Side-chain changes in a minibinder against a Vibrionaceae RNA-binding protein

The starting design was an 85-residue helical minibinder that sat with its third and fourth helices against the target, an RNA-binding protein from Vibrionaceae. All structures and binding effects here were predicted by computation, not measured.

Target sequence: MELKSLHIPVNKIYWLQAASGDKGWEYRLYNERWISLLTNEDGSPKEFKDIQYKLGYPKKGDTSKILTFPWKGFKIIEDLVHPHFDNVPTKVFAIKLERD

Starting design: SLFAQLVRLKSRAARKRLGRKMISLAVRAIAAVKKAEGVTDNESDSVSELMQAFKDQVESYLPNDIGLQNFIMENLDAELARASQ

Backbone model:
Amino acid sequence: MELKSLHIPVNKIYWLQAASGDKGWEYRLYNERWISLLTNEDGSPKEFKDIQYKLGYPKKGDTSKILTFPWKGFKIIEDLVHPHFDNVPTKVFAIKLERD
Amino acid sequence: SLFAQLVRLKSRAARKRLGRKMISLAVRAIAAVKKAEGVTDNESDSVSELMQAFKDQVESYLPNDIGLQNFIMENLDAELARASQ
């Protein structure tokens, strides 16, 4: 079975943090879209080839705007307090951005 | 332009409503490009170019409201993901 890459477009600030190694986790809202993207119909986690962590929406050949991370899965955090969500406790998927 | 109208609105709620209209127009423009090129995925260079241009304009007109930028782009991504099922 051929595995697909998980494509994650992000803003410049987060991309630069990931590029420098200062960002170890990508947080996404626990909603129907991300449930569908990350889990199979039976609720089991999907597997991916890797993560294509993209500065916006680059053309396929513009690798200067794409960071490739190994897929190390995700965890669910019930009450994440993080500035991205205005510090309101939020249920999220936490996707590991493995550098080390 | 709709982007110029967005900057003039004083209410964040009004900006959100206009943002939804902008998303709808972007979805239609992207669908038209996909049809014209005979493609179905959102990763073709033409679709990526439109998405990037739209993102650049959103950032240019809303430089100090990251939350609203994210609202607009996340909803556009969601609409395109639904369309490609």
């Amino acid at each position: 079975m051929e595995l697909k890459s998980l494509h994650i477009p992000v803003n410049k600030i987060y991309w630069l943090q990931a590029a420098s190694g200062d960002k170890g986790w990508e947080y996404r809202l626990y909603n129907e879209r991300w449930i569908s993207l990350l889990t199979n119909e039976d609720g089991s986690p999907k597997e991916f080839k890797d993560i294509q962590y993209k500065l916006g929406y680059p053309k396929k050949g513009d690798t200067s705007k794409i960071l490739t991370f190994p897929w190390k899965g995700f965890k669910i955090i019930e009450d994440l307090v993080h500035p991205h969500f205005d510090n309101v406790p939020t249920k999220v998927f936490a996707i590991k951005l493995e550098r080390d | 332009s709709l982007f110029a109208q967005l900057v003039r609105l004083k209410s964040r709620a009004a900006r959100k409503r206009l943002g939804r209209k902008m998303i709808s127009l972007a979805v239609r423009a992207i669908a038209a490009v996909k049809k014209a090129e005979g493609v179905t995925d959102n990763e073709s260079d033409s679709v990526s170019e439109l998405m990037q241009a739209f993102k650049d304009q959103v950032e240019s007109y809303l430089p100090n409201d990251i939350g609203l930028q994210n609202f607009i782009m996340e909803n556009l991504d969601a609409e395109l993901a639904r369309a490609s099922q």

Binder residues S48, M51, K55, M73 and D77 gathered around Y57 in a target loop. The binder's D77 hydrogen-bonded to that tyrosine, and Q52 to its backbone. Binder D45 and E49 lay against target K59, while binder K55 and N70 hydrogen-bonded to target N11. Each mutant was made from, and compared with, the parent sequence, meaning the best binder up to that point.

1. With E59W applied, predicted binding was greatly reduced. The helix 3 glutamate had only grazed target N11, yet the mutant had no reliable placement on the target. A bulky indole may have been hard to accommodate, though so faint a contact explains little.

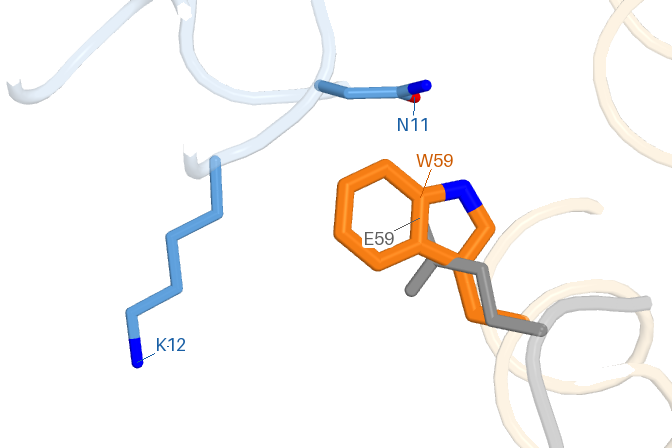
E59W overlaid on the parent pose near target N11 and K12, with the old side chain gray, the new one orange and target residues blue. Each close-up shows one of several predicted models, with close polar atoms joined by dashes; the discussion ignores those that don't recur across predictions.

2. Owing to E74L, the modeled complex weakened sharply, and no convincing binding mode remained. The helix 4 glutamate had lightly touched target R28 and W34. Both can donate hydrogen bonds, so they probably suited a carboxylate better than a leucine.

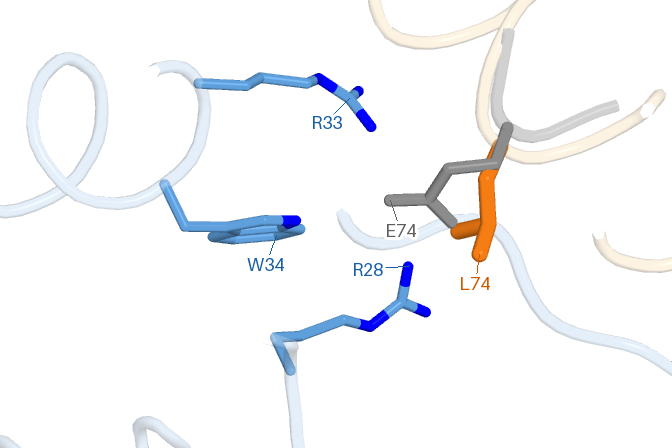
E74L overlaid on the parent pose near target R28, R33 and W34.

3. With K55R, the binder was predicted to bind more tightly, and this became the parent sequence. The helix 3 arginine only brushed target G56, giving up lysine's contacts with target N11 and Y57. The benefit may have arisen elsewhere: binder F71 now met target L29, and binder E74 gained a backbone hydrogen bond with target W34.

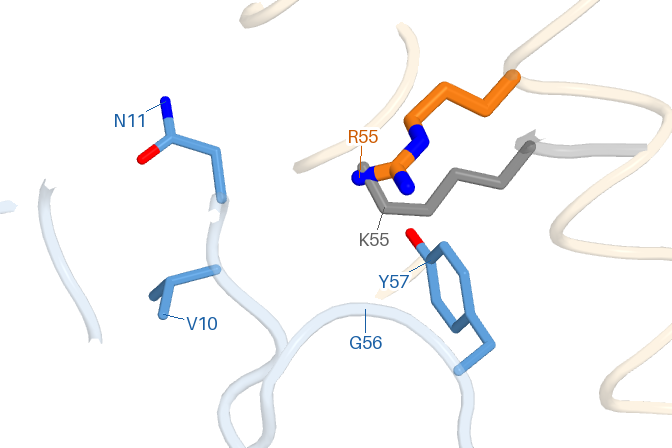
K55R beside target V10, N11, G56 and Y57.

4. Modeled next was D77S, which appeared to impair binding severely. The helix 4 aspartate had touched target P9, formed a salt bridge with target R28 and hydrogen-bonded to target Y57. Serine, shorter and uncharged, presumably could not span that network, and the binder's placement became uncertain.

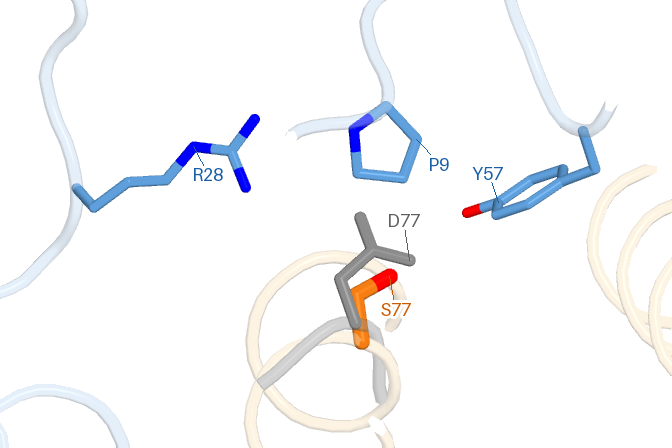
D77S overlaid on the parent pose near target P9, R28 and Y57.

5. With E43R, M51R and N70I applied, expected binding fell steeply, leaving no dependable pose. Binder E43, in a loop, had hardly reached target K60, but M51 had rested on target Y57 and N70 had hydrogen-bonded to target H84. Isoleucine's side chain cannot make such bonds, although no single change could be blamed.

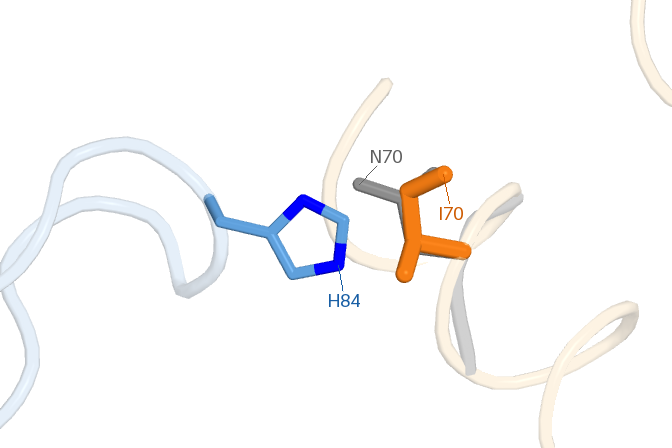
N70I overlaid on the parent pose beside target H84.

6. Owing to S48W and S84Q, the computed complex became much weaker, with no well-defined arrangement. Binder S48 had sat against target Y57 and bonded to the backbone of target P58, whereas S84 only skimmed target K4. Crowding of the target loop is a plausible but unproven cause.

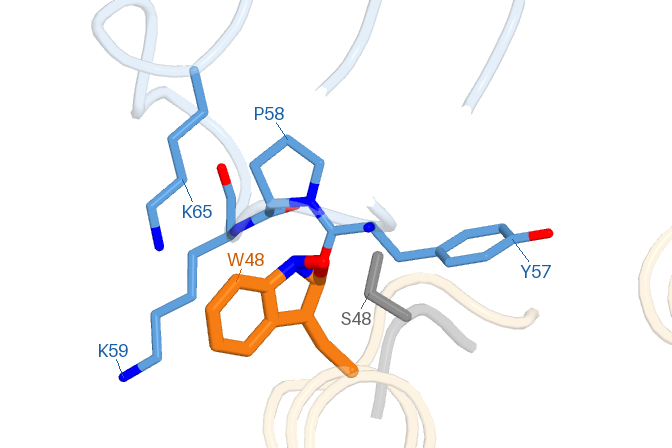
S48W with target Y57, P58, K59 and K65.

7. With E43D and Q52N, the binder appeared to bind far less tightly in the model. Binder D43 engaged target K60 and N52 engaged target Y57, both more closely than their predecessors. However, the binder shifted, and its D45 and S48 lost their bonds to the target backbone at K60 and P58, possibly outweighing the gains.

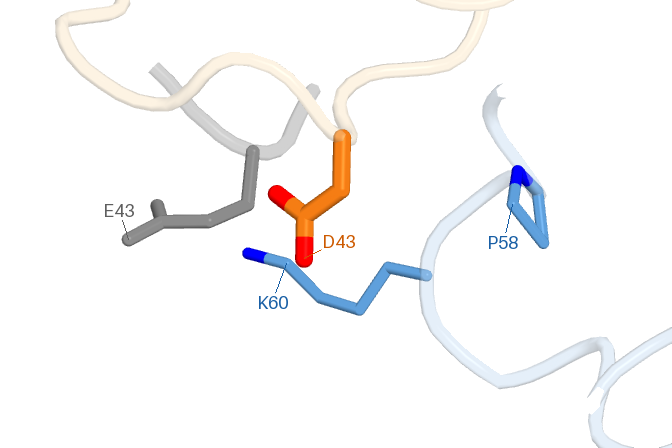
E43D near target P58 and K60, with the old binder overlaid on the new pose.

8. Modeling E43D, D77P and A81S together suggested badly impaired binding, with no trustworthy pose. The binder gave up the carboxylate linking target R28 and Y57, and the alanine resting on target L37. Proline could also have distorted helix 4, but these effects were not separated.

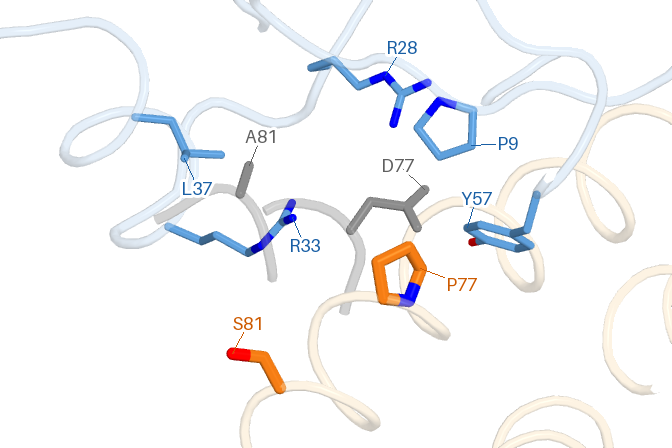
D77P and A81S with target P9, R28, R33, L37 and Y57.

9. With L18A and S48K applied, predicted binding dropped heavily, and the binder could not be placed with confidence. Lysine replaced the serine that held target Y57 and P58. Binder L18, on helix 2, had no lasting target contact, so trimming it may have disturbed the binder's own fold.

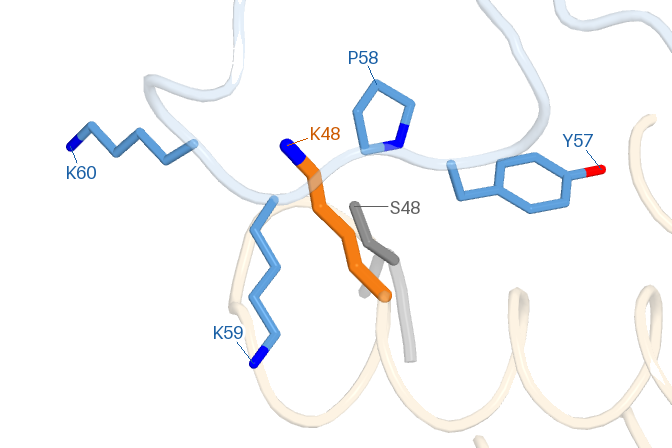
S48K beside target Y57, P58, K59 and K60.

10. Owing to S48K, L76F and A81W, the modeled complex strengthened, and all three were carried forward. In a shifted pose, binder K48 kept the backbone bond to target P58 despite a like charge nearby, target K54. F76 reached target Y57, which leucine had not, and W81 traded alanine's contact with target L37 for target E32, R33 and S36. The added aromatic surface plausibly helped, though the credit belongs to the set.

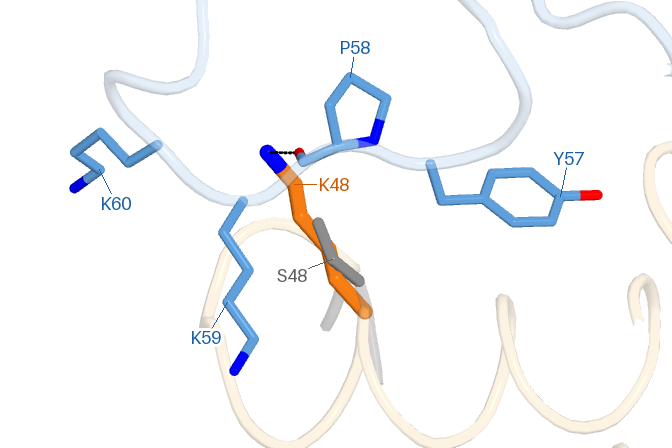
S48K with target residues Y57 through K60.

11. With D45F, the binder was expected to bind about as tightly, and the parent sequence stayed. Phenylalanine still leaned on target K59 but lost aspartate's bond to the backbone of target K60, suggesting that this bond was dispensable.

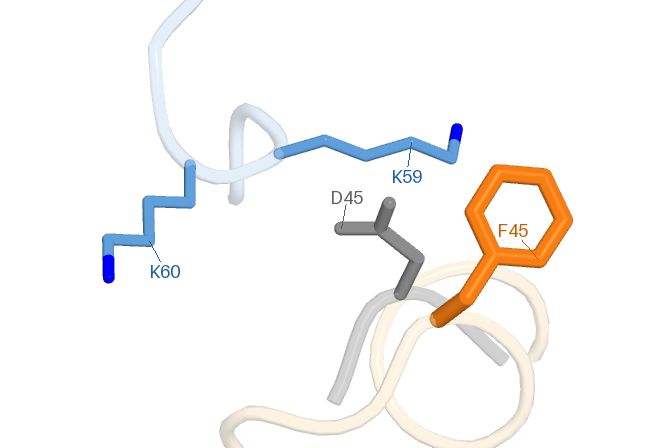
D45F beside target K59 and K60.

12. Modeled in this case were D45Y, M51W and N70S, which appeared to impair binding greatly. Each kept a partner: target K59, Y57 and H84, respectively. But position 70 no longer bonded to target N11, and binder K48 and R55 lost hydrogen bonds to target P58 and Y57, perhaps loosening the whole site.

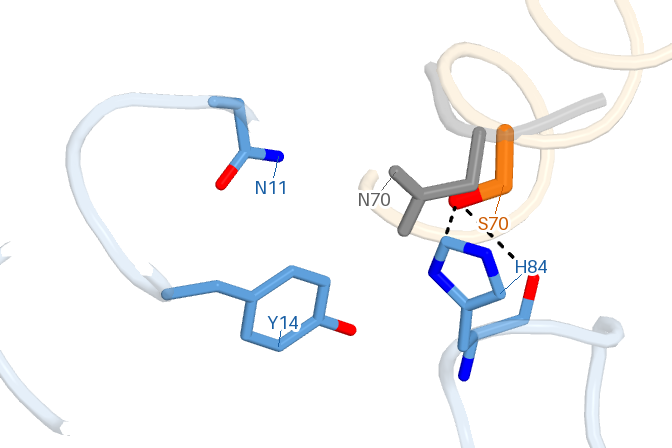
N70S with target N11, Y14 and H84.

13. With K48F applied, computed binding was reduced. Phenylalanine lay against target K60 but lacked lysine's hydrogen bond to the backbone of target P58. A new salt bridge from binder E49 to target K59 apparently did not compensate, which argues for a donor at position 48.

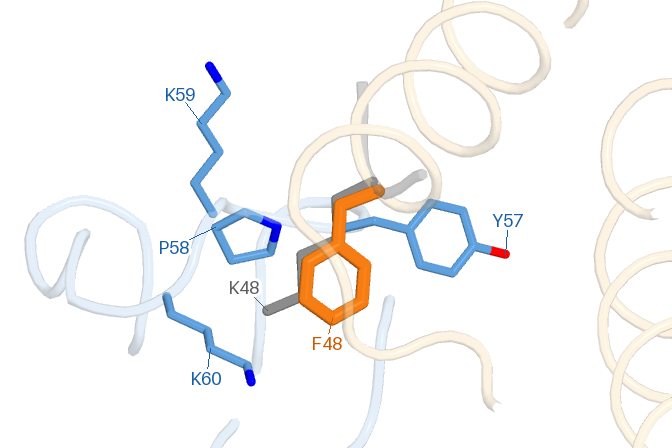
K48F beside target Y57, P58, K59 and K60.

14. Owing to R12K, D45W and W81E, the predicted complex weakened drastically, with no clear binding mode. Binder R12, on helix 2, had paired with target D86, D45 had met target K59, and W81 had covered target E32, R33 and S36. Swapping that ring for a negative charge near target E32 is one possible cause.

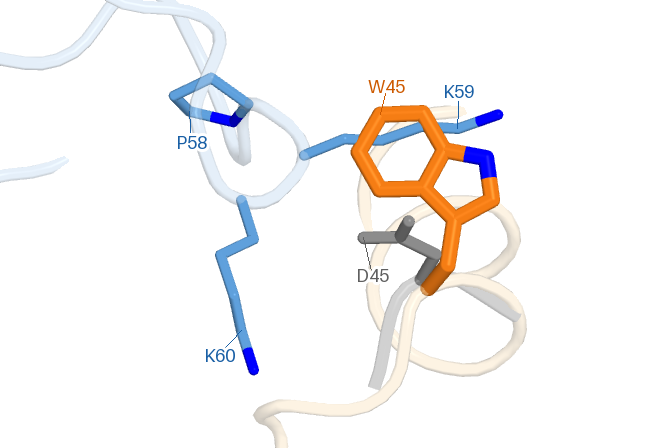
D45W overlaid on the parent pose near target P58, K59 and K60.

15. With Q52N and R55K, the binder was predicted to bind more tightly, giving a new parent sequence. The shorter N52 kept the backbone bond to target Y57 and also nestled against it. K55 lost arginine's hydrogen bonds but stayed against target G56 and Y57, while binder K48 settled onto target Y57 and P58. Both residues had fared worse in other settings, so context seemed to matter.

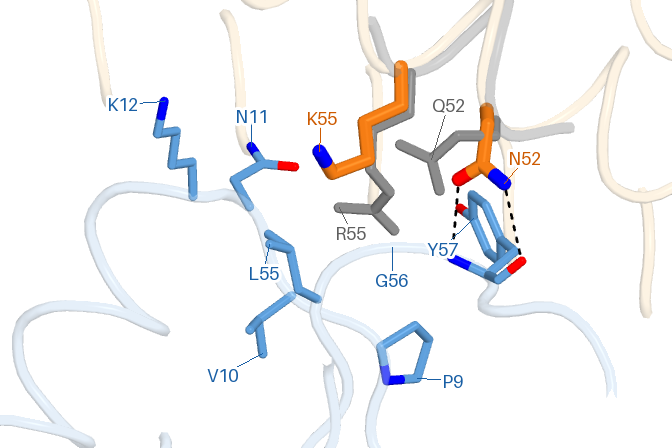
R55K and Q52N with target residues including N11, G56 and Y57.

16. Modeling R28A, K55Q and I66P left binding roughly unaffected, and none was kept. Binder position 28, on helix 2, had no persistent target contact either way. Q55 retained target Y57 and bonded to the backbone of target V10, perhaps offsetting P66's loss of isoleucine's close fit against target I13 and Y14.

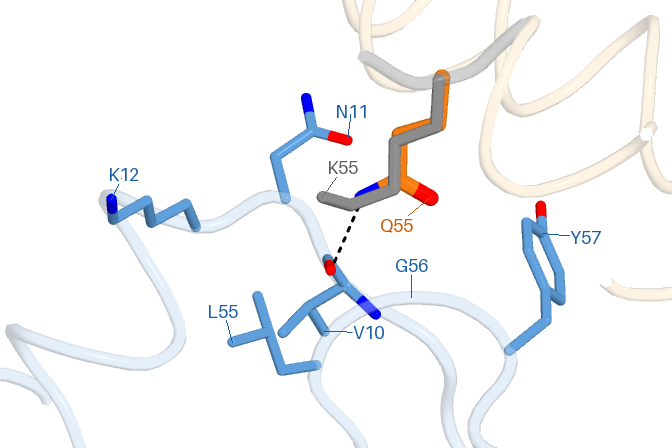
K55Q with target residues including V10, G56 and Y57.

17. With W81Q applied, expected binding was much reduced. Glutamine scarcely reached target R33, where tryptophan had spread across target E32, R33 and S36. Binder K55, M73 and D77 also lost their packing against target Y57, so the broad ring may have steadied the wider interface.

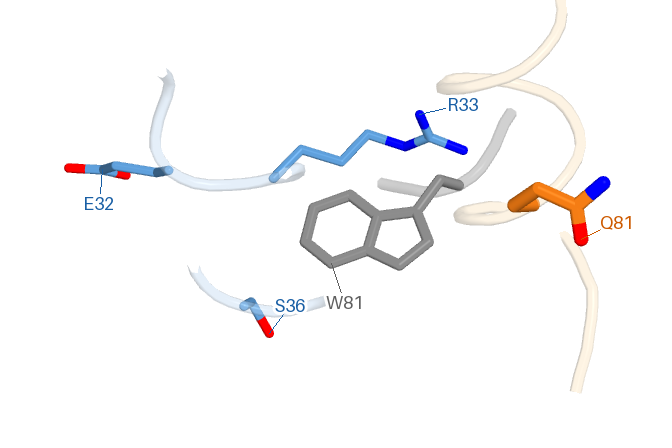
W81Q beside target E32, R33 and S36.

18. Owing to D45Q, N70F and D77T, the computed complex weakened. Q45 let go of target K59, and T77 lost aspartate's bond to target Y57. F70 exchanged hydrogen bonds for packing against target Y14, R28, H84 and F85. That apparently could not make up for binder K55, M73 and F76 slipping off target Y57.

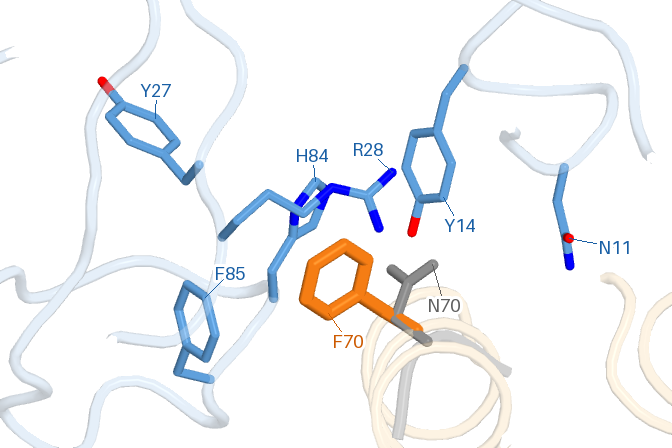
N70F with target residues including Y14, R28, H84 and F85.

19. With D45E, K48I and N70T, the binder appeared to bind less tightly in the model. E45 gained a salt bridge to target K59, but I48 lost the backbone bond to target P58, and T70 touched target H84 without asparagine's hydrogen bonds. The polar losses probably outweighed the new charge pair.

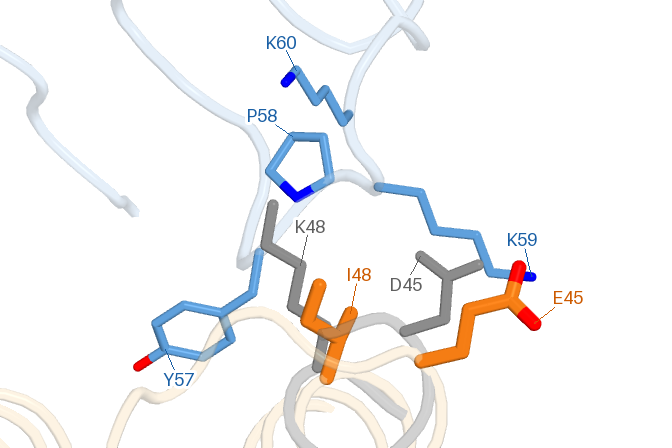
K48I and D45E with target Y57, P58, K59 and K60.

The best design overall was mutant 15, which ranked far above the start and had a confidently predicted interface. It carried S48K, Q52N, L76F and A81W, with position 55 back at lysine.

Final sequence: SLFAQLVRLKSRAARKRLGRKMISLAVRAIAAVKKAEGVTDNESDSVKELMNAFKDQVESYLPNDIGLQNFIMENFDAELWRASQ

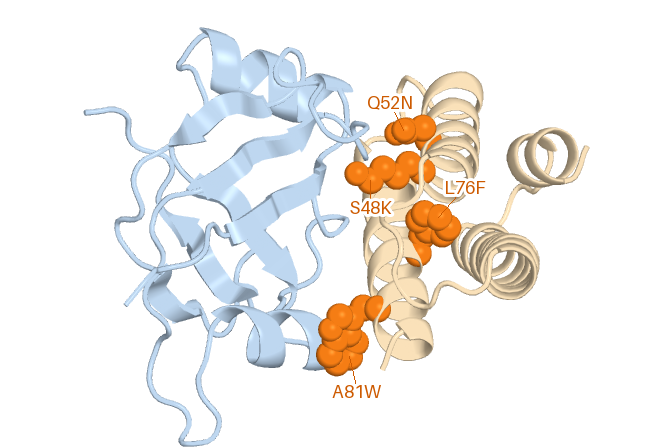
The final complex, with the target pale blue, the binder pale orange and side chains that differ from the start as orange spheres.

The predictions favor a binder that encloses target Y57, using M51, M73, F76 and the long side chains of K48 and K55. They also favor polar partners around that packing: a donor at binder position 48 for the backbone of target P58, an amide at 52 for the backbone of target Y57, and aspartate at 77 for its hydroxyl. Further out, they prefer asparagine at 70 for target N11, Y14 and H84, glutamate at 74 for target R28 and W34, and tryptophan at 81 against the target helix bearing R33.

Binder position 45 tolerated phenylalanine, and 55 accepted several long polar side chains, depending on context. The changes to avoid, by these predictions, are removing the carboxylates at 74 or 77, putting tryptophan at 59 or a hydrophobic residue at 48, and replacing the ring at 81 with a smaller polar side chain.